The site on this bacterial four-helix bundle copper-binding protein poses a problem of mixed chemistry. Its leucines, alanines and methionine lie along helices among glutamates, glutamines and an arginine, with a short loop at the end of the chain. A binder has to cover the nonpolar surface while leaving the polar groups either a partner or access to water.

Target sequence: MAEAIIKSMESCIEDCLACVKACNECYDACLGETHIDKMRDCIRLDRECADLCAFTAQALTMRSSYRGELALLCAEACQRCGEACAKHEHEHCRRCAEACFKCAESCLKLARELSALQMDAAHA

Starting minibinder, 83 residues: SELERLERRVRELAADFERNKGRANSDSLERMVRKMEFALRVYRFALRQARRDPGTRAEIEADVRDQLRVLARRLDEFKRAIQ

Predicted complex (target, then binder):
């Protein structure tokens, strides 16, 4: 259990940082699109997702007492961002969606493991 | 569903706790309720995601079902302990 959580935290941190990069690149690229009005949801969600992923990566690295809640929020934000970006066929949107979905999966796996640990009576 | 039933039970426990603030052990009770609420949010999101990914759906649904049984057991134990 403890070893699995450490591995999941490491994967989640890596995927969060990859997501920060992809979302920031997508954010910038979206501002350069001819039809910027069609990119509004991507622009907003890229900004929010990148910021949340950056904070979450830091919090996980520091073993924050809020790591479970942050992982869940990050998973939710990454899922939303990935879905928004997946609606578009631009390469930057495709890359962002892939990074976001991978990050959402990693964060959700960690959140599941942490919730299971918290329900273990031996650890209460 | 079992998830919805447990969500209601935890909500009822949280409301009961709020009406009885100031009792001995109220900090410990609040922390346990928050942990149960967090777990239920995780399980709900996990089930939603599983419906979107057929390749892992059965595995995730089984895992969540197992975790809901654990949560139900802890809820019963917790309620007995505070009576």

Nothing here has been measured: the structures and the effects on binding are all computed predictions.

At the start, binder helix 2 runs along the site, from K35 beside target Q118 to R52 beside target E83. Helix 3 adds contacts through D63 and R74.

## Mutant 1: E4D/F38K

My read on the prediction for E4D/F38K is a probable loss in affinity. Binder position 4, on helix 1, makes no lasting contact in either form. On helix 2, F38 lies against target G68, E69, L72 and S115, whereas lysine keeps only E69, with which it forms a salt bridge. Binder F45 also loses target Q79. The charge pair seems a poor exchange for the ring's packing, though the changes are not separated here.

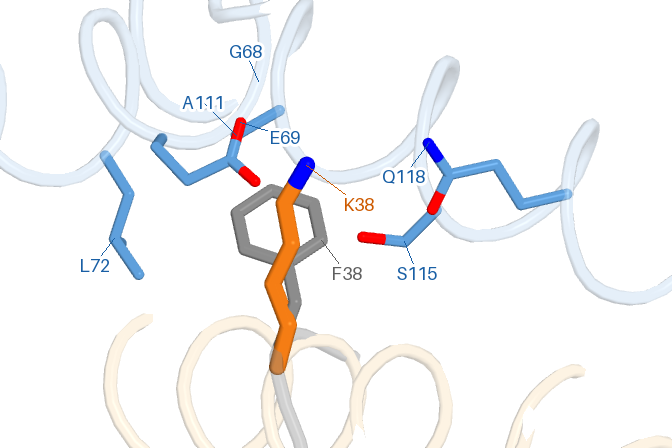
F38K beside target G68, E69, L72 and S115, with the old side chain gray, the new one orange and target residues blue. Each close-up shows one of several predicted models, with close polar atoms joined by dashes; the discussion ignores those that don't recur across predictions.

## Mutant 2: R41L/I60V

Against the running best, still the starting design, R41L/I60V is predicted to be equivalent. Binder R41 rests on target L72 and pairs with E76, while leucine only grazes L72. Binder R48 takes up the salt bridge to E76, which may offset the loss. On helix 3, either residue at 60 just brushes target R112. Neither change is kept.

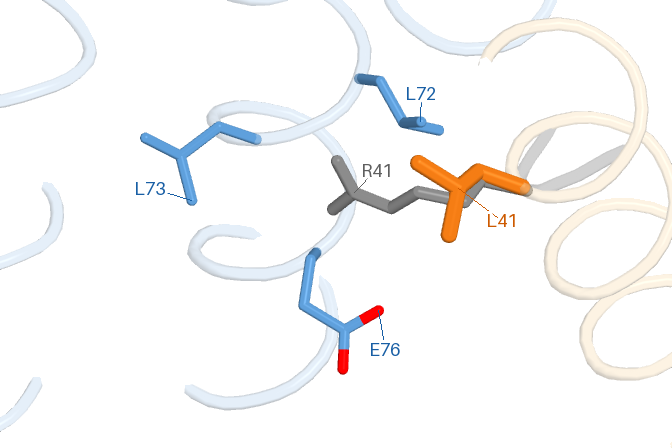
R41L with target L72, L73 and E76.

## Mutant 3: R74N

The computed binding outlook for R74N is likely neutral. Asparagine retains this helix 3 position's hydrogen bond to the backbone of target M119 and trades packing against A121 for a hydrogen bond to H123. Binder E77 also bonds to H123. These added bonds may do little more than replace bonds to water, and R74 stays.

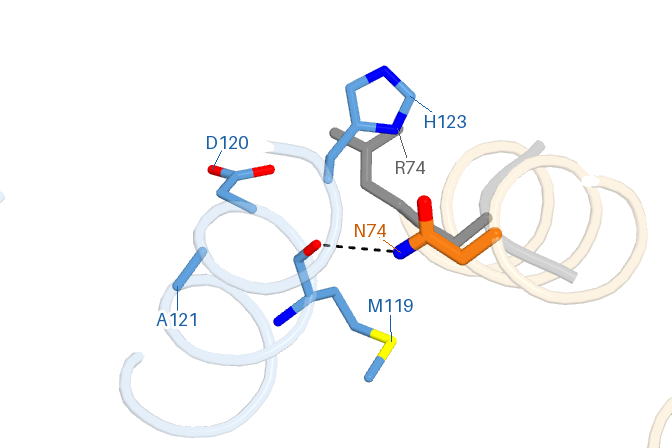
R74N with target M119, D120, A121 and H123.

## Mutant 4: K35I

With K35I, the design is predicted to be a better binder than the running best. Lysine at this helix 2 position lies against target Q118. Isoleucine holds that contact and reaches M119, which binder L71 now meets as well. A branched nonpolar side chain plausibly helps shield the methionine from water. K35I is carried forward.

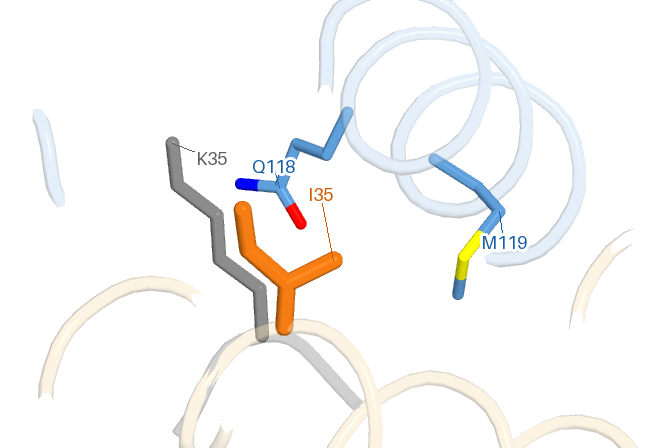
K35I with target Q118 and M119.

## Mutant 5: F38Y/A46F

The modelled consequence of F38Y/A46F is greatly weakened binding. The binder shifts on the target: position 38 leaves the patch around target L72, position 46 leaves L108, and neither finds a stable partner. Binder Q49 loses its hydrogen bond to target Q79. The added hydroxyl or the much larger side chain at 46 could crowd the interface, but the pair cannot tell us which. Both are dropped.

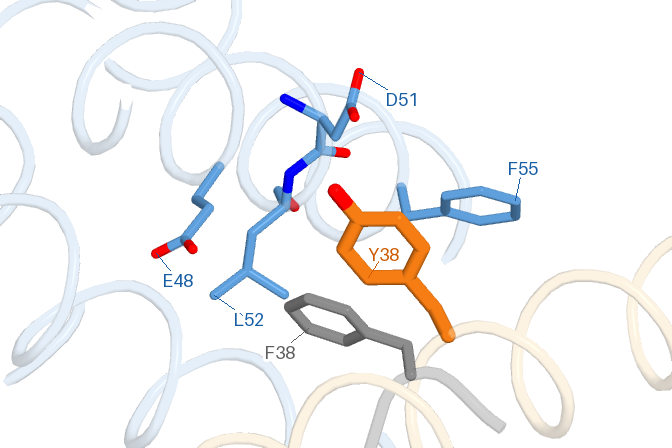
F38Y, with the old binder laid onto the new pose, near target E48, D51, L52 and F55.

## Mutant 6: F38M/Y43S

By prediction, F38M/Y43S may leave the binder less potent at binding than the running best. Methionine at 38 keeps target G68, E69 and L72 but loses S115, and serine at 43, also on helix 2, gives up tyrosine's faint contact with that same residue. A flexible chain may fill the patch less well than a flat ring, although either change could contribute. The pair is set aside.

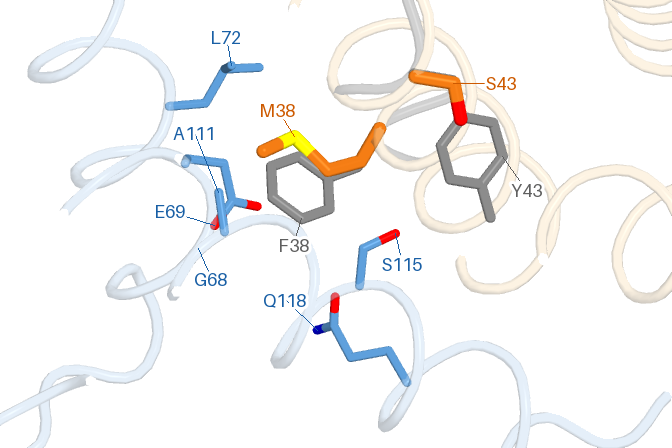
F38M/Y43S with target G68, E69, L72 and S115.

## Mutant 7: Y43S/R74K

I read the prediction for Y43S/R74K as a probable gain in affinity. Position 43 again loses its light touch on target S115. K74 keeps arginine's packing against target M119 and its hydrogen bond to the A122 backbone, but drops the bond to the M119 backbone. These contacts do not explain the gain, and neither change can claim it alone. Both are carried forward, and the tolerance of Y43S here makes F38M the likelier cause of the previous loss.

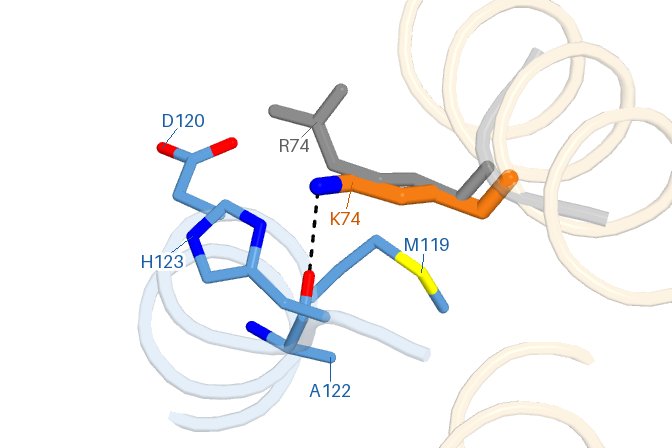
R74K with target M119, D120, A122 and H123.

## Mutant 8: F45W/Q67S

Compared with the running best, F45W/Q67S is computed to bind worse. On helix 2, F45 spans target L72, A75, E76, Q79 and L108. Tryptophan loses A75 and L108, while binder A46 parts from L108 and binder Q49 loses its hydrogen bond to Q79. On helix 3, Q67S removes only a marginal contact with target A116. The pattern suggests, without isolating it, that the larger ring fits poorly. Neither change is retained.

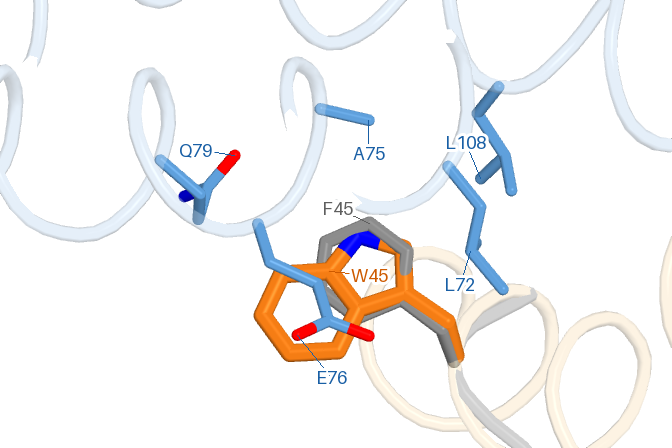
F45W with target L72, A75, E76, Q79 and L108.

## Mutant 9: F38L/R52S

For F38L/R52S, the predicted binding outlook is strongly negative. The changes remove both the ring that covers target G68, E69, L72 and S115 and the arginine, farther along helix 2, that pairs with target E83. The mutant cannot be placed reliably, so its contacts are unknown. Weakening two separate holds at once may be too much, and the running best stands.

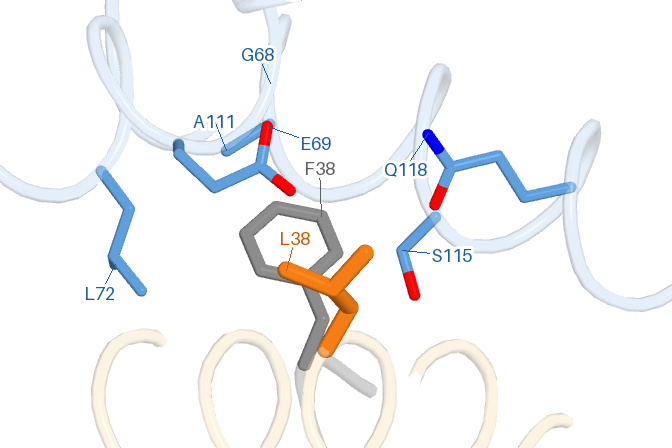
F38L, with the mutant laid onto the earlier design's pose, near target G68, E69, L72 and S115.

## Mutant 10: E4D

E4D alone gives a binder expected to be on par with the running best. Neither acid at this helix 1 position has a steady partner on the target, and the change is not kept. Although the background now differs, this points to F38K as the source of the first mutant's loss.

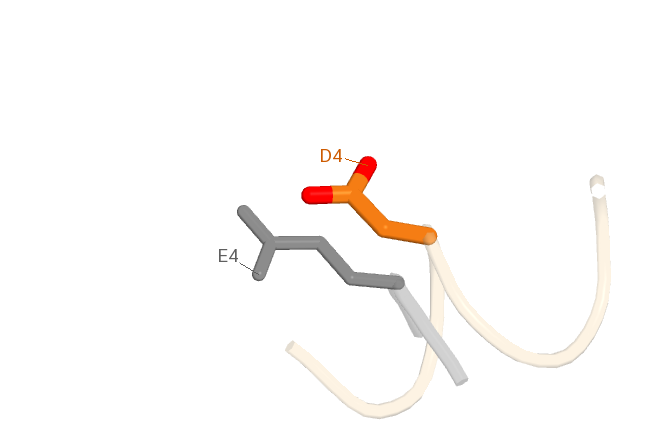
E4D, with no target residue close enough to be drawn.

## Mutant 11: V42M

The predicted consequence of V42M is severely weakened binding. V42 sits between the binder's F38 and F45 on helix 2, against target L72, A111 and R112. With methionine, no dependable bound arrangement emerges. Both residues are nonpolar, so the likely problem is shape: a space suited to compact valine may not admit a longer chain. V42 stays.

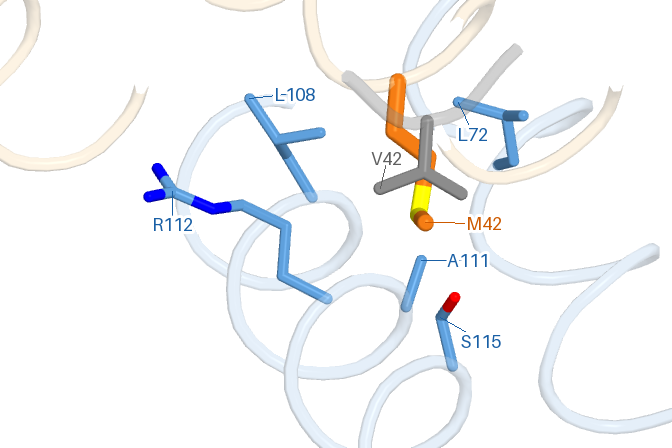
V42M with target L72, L108, A111, R112 and S115.

## Mutant 12: F45D

F45D may, as modelled, make the binder far less potent at binding the target. The ring that reaches from target L72 to L108 is gone, and the binder's placement becomes uncertain. Aspartate presumably covers little of that surface and would bring a negative charge near target E76. F45 stays.

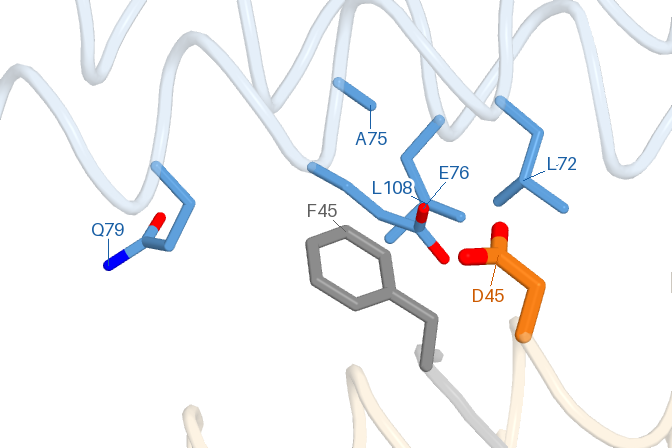
F45D, with the mutant laid onto the earlier design's pose, near target L72, E76 and L108.

## Mutant 13: M32L

My read on M32L is probably no real difference in predicted affinity. This helix 2 position moves its contact from target A122 and H123 to A124, while binder L29 gains A124 and binder V70 gains M119. The target's terminal loop appears to accommodate either nonpolar side chain. M32 is retained.

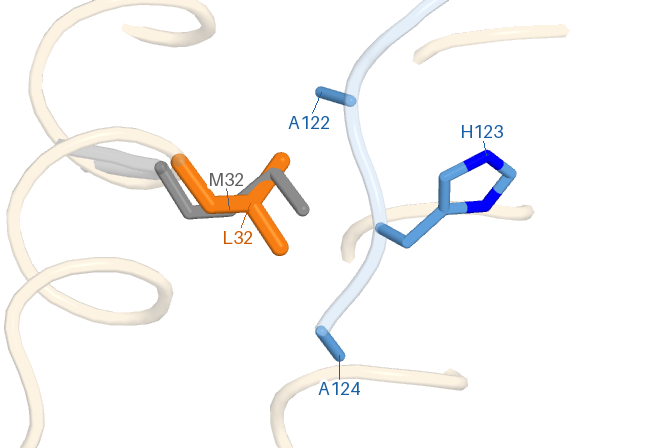
M32L with target A122, H123 and A124.

## Mutant 14: L71F

Set against the running best, L71F is predicted to bind better. Both residues contact target M119 from helix 3. With phenylalanine, binder M36 also meets M119, and binder L29 and M32 reach target A124, though M32 releases A122. The larger ring may complete a nonpolar enclosure around the methionine, whose sulfur can interact favorably with aromatic rings. L71F is carried forward.

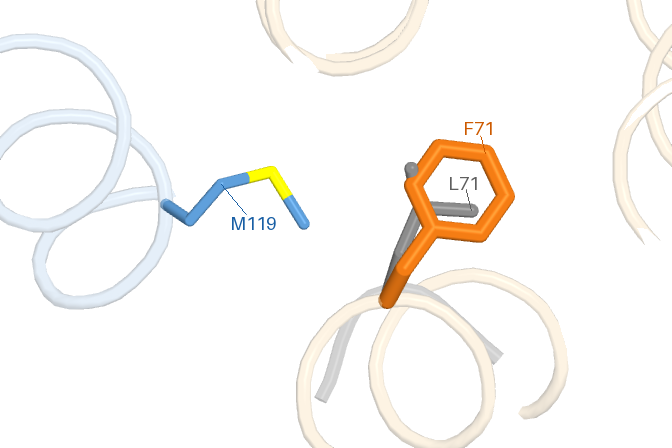
L71F with target M119.

## Mutant 15: R52P

The modelled binding outlook for R52P is strongly negative. The salt bridge to target E83 disappears, and proline finds no partner. Far along helix 2, binder L29 and M32 lose target A124 and binder A39 loses M119, while helix 3 picks up contacts. Proline lacks the backbone hydrogen that a helix relies on, so distortion may matter as much as the lost charge. R52 stays.

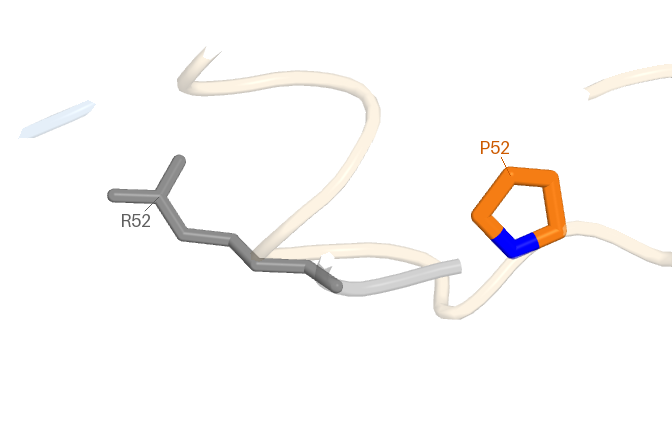
R52P, with the old binder laid onto the new pose and no target residue close enough to be drawn.

## Mutant 16: I35A/D63A

With I35A/D63A, the binder is expected to roughly match the running best. Alanine at 35 still meets target Q118 and M119 but loses A122, which binder M32 regains. On helix 3, alanine at 63 stays against target R112 without the salt bridge. Both positions seem tolerant in this background, unless opposite effects cancel. The pair is not adopted.

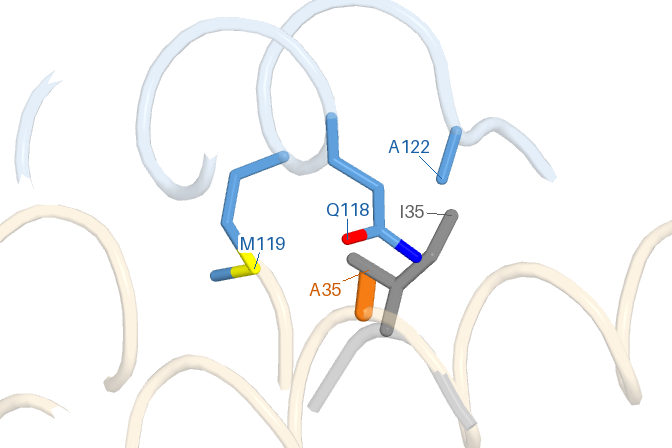
I35A with target Q118, M119 and A122.

## Mutant 17: V70F/K74F

The computed consequence of V70F/K74F is much weaker binding. In the running best, both helix 3 residues lie against target M119, and K74 hydrogen-bonds to the backbone of target A122. The mutant has no trustworthy placement. Phenylalanine cannot supply that bond, and two more rings near binder F71 may overcrowd the region. Both changes are discarded.

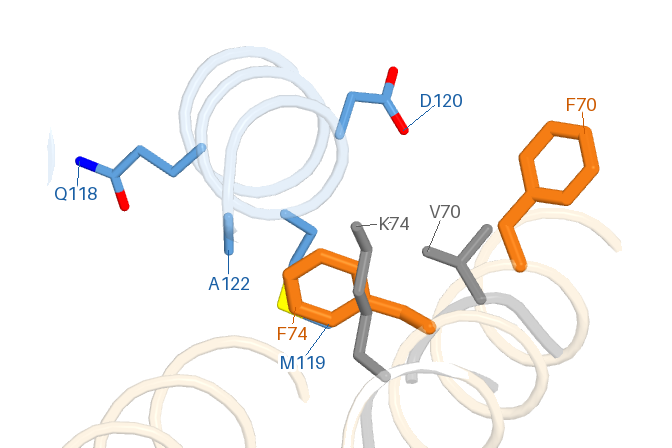
V70F/K74F, with the mutant laid onto the earlier design's pose, near target Q118, M119, D120 and A122.

## The resulting design

The best design overall carries K35I/Y43S/L71F/R74K. It is predicted to bind far better than the start, with a confidently modelled interface.

Final sequence: SELERLERRVRELAADFERNKGRANSDSLERMVRIMEFALRVSRFALRQARRDPGTRAEIEADVRDQLRVFARKLDEFKRAIQ

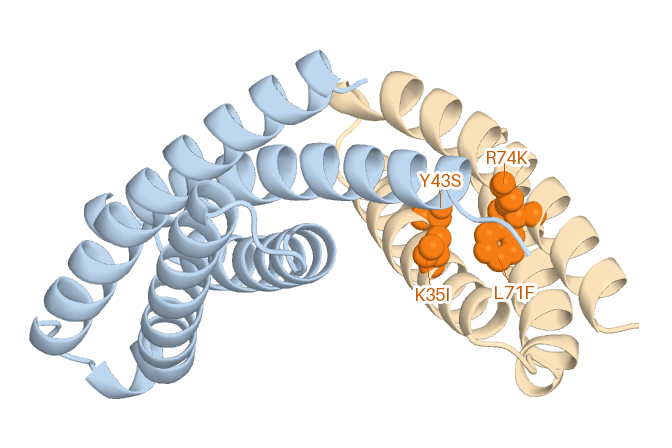
The whole final complex, with the target pale blue, the binder pale orange and the side chains that differ from the start as orange spheres.

## What the target wants

The predictions favor a closely fitted nonpolar stripe on binder helix 2: phenylalanine at 38, compact valine at 42 and phenylalanine at 45, all meeting target L72, followed by a small alanine at 46 against target L108. Polar partners border it in the final model, with binder Q49 at target Q79, R52 at E83, R41 at E69, and E59 and D63 at R112. The charges at binder positions 41 and 63 appear dispensable where tested.

They also favor surrounding target M119 with nonpolar side chains, notably an aliphatic residue at binder position 35 and phenylalanine at 71, alongside M36, A39 and V70. Position 74 suits a hydrogen-bond donor that reaches the target backbone, and lysine there is favored together with serine at 43.

The clearest things to avoid are a longer side chain at 42, an acid at 45 and proline at 52. Paired changes also argue, less directly, against replacing F38, enlarging 45 or 46, and placing aromatic rings at both 70 and 74.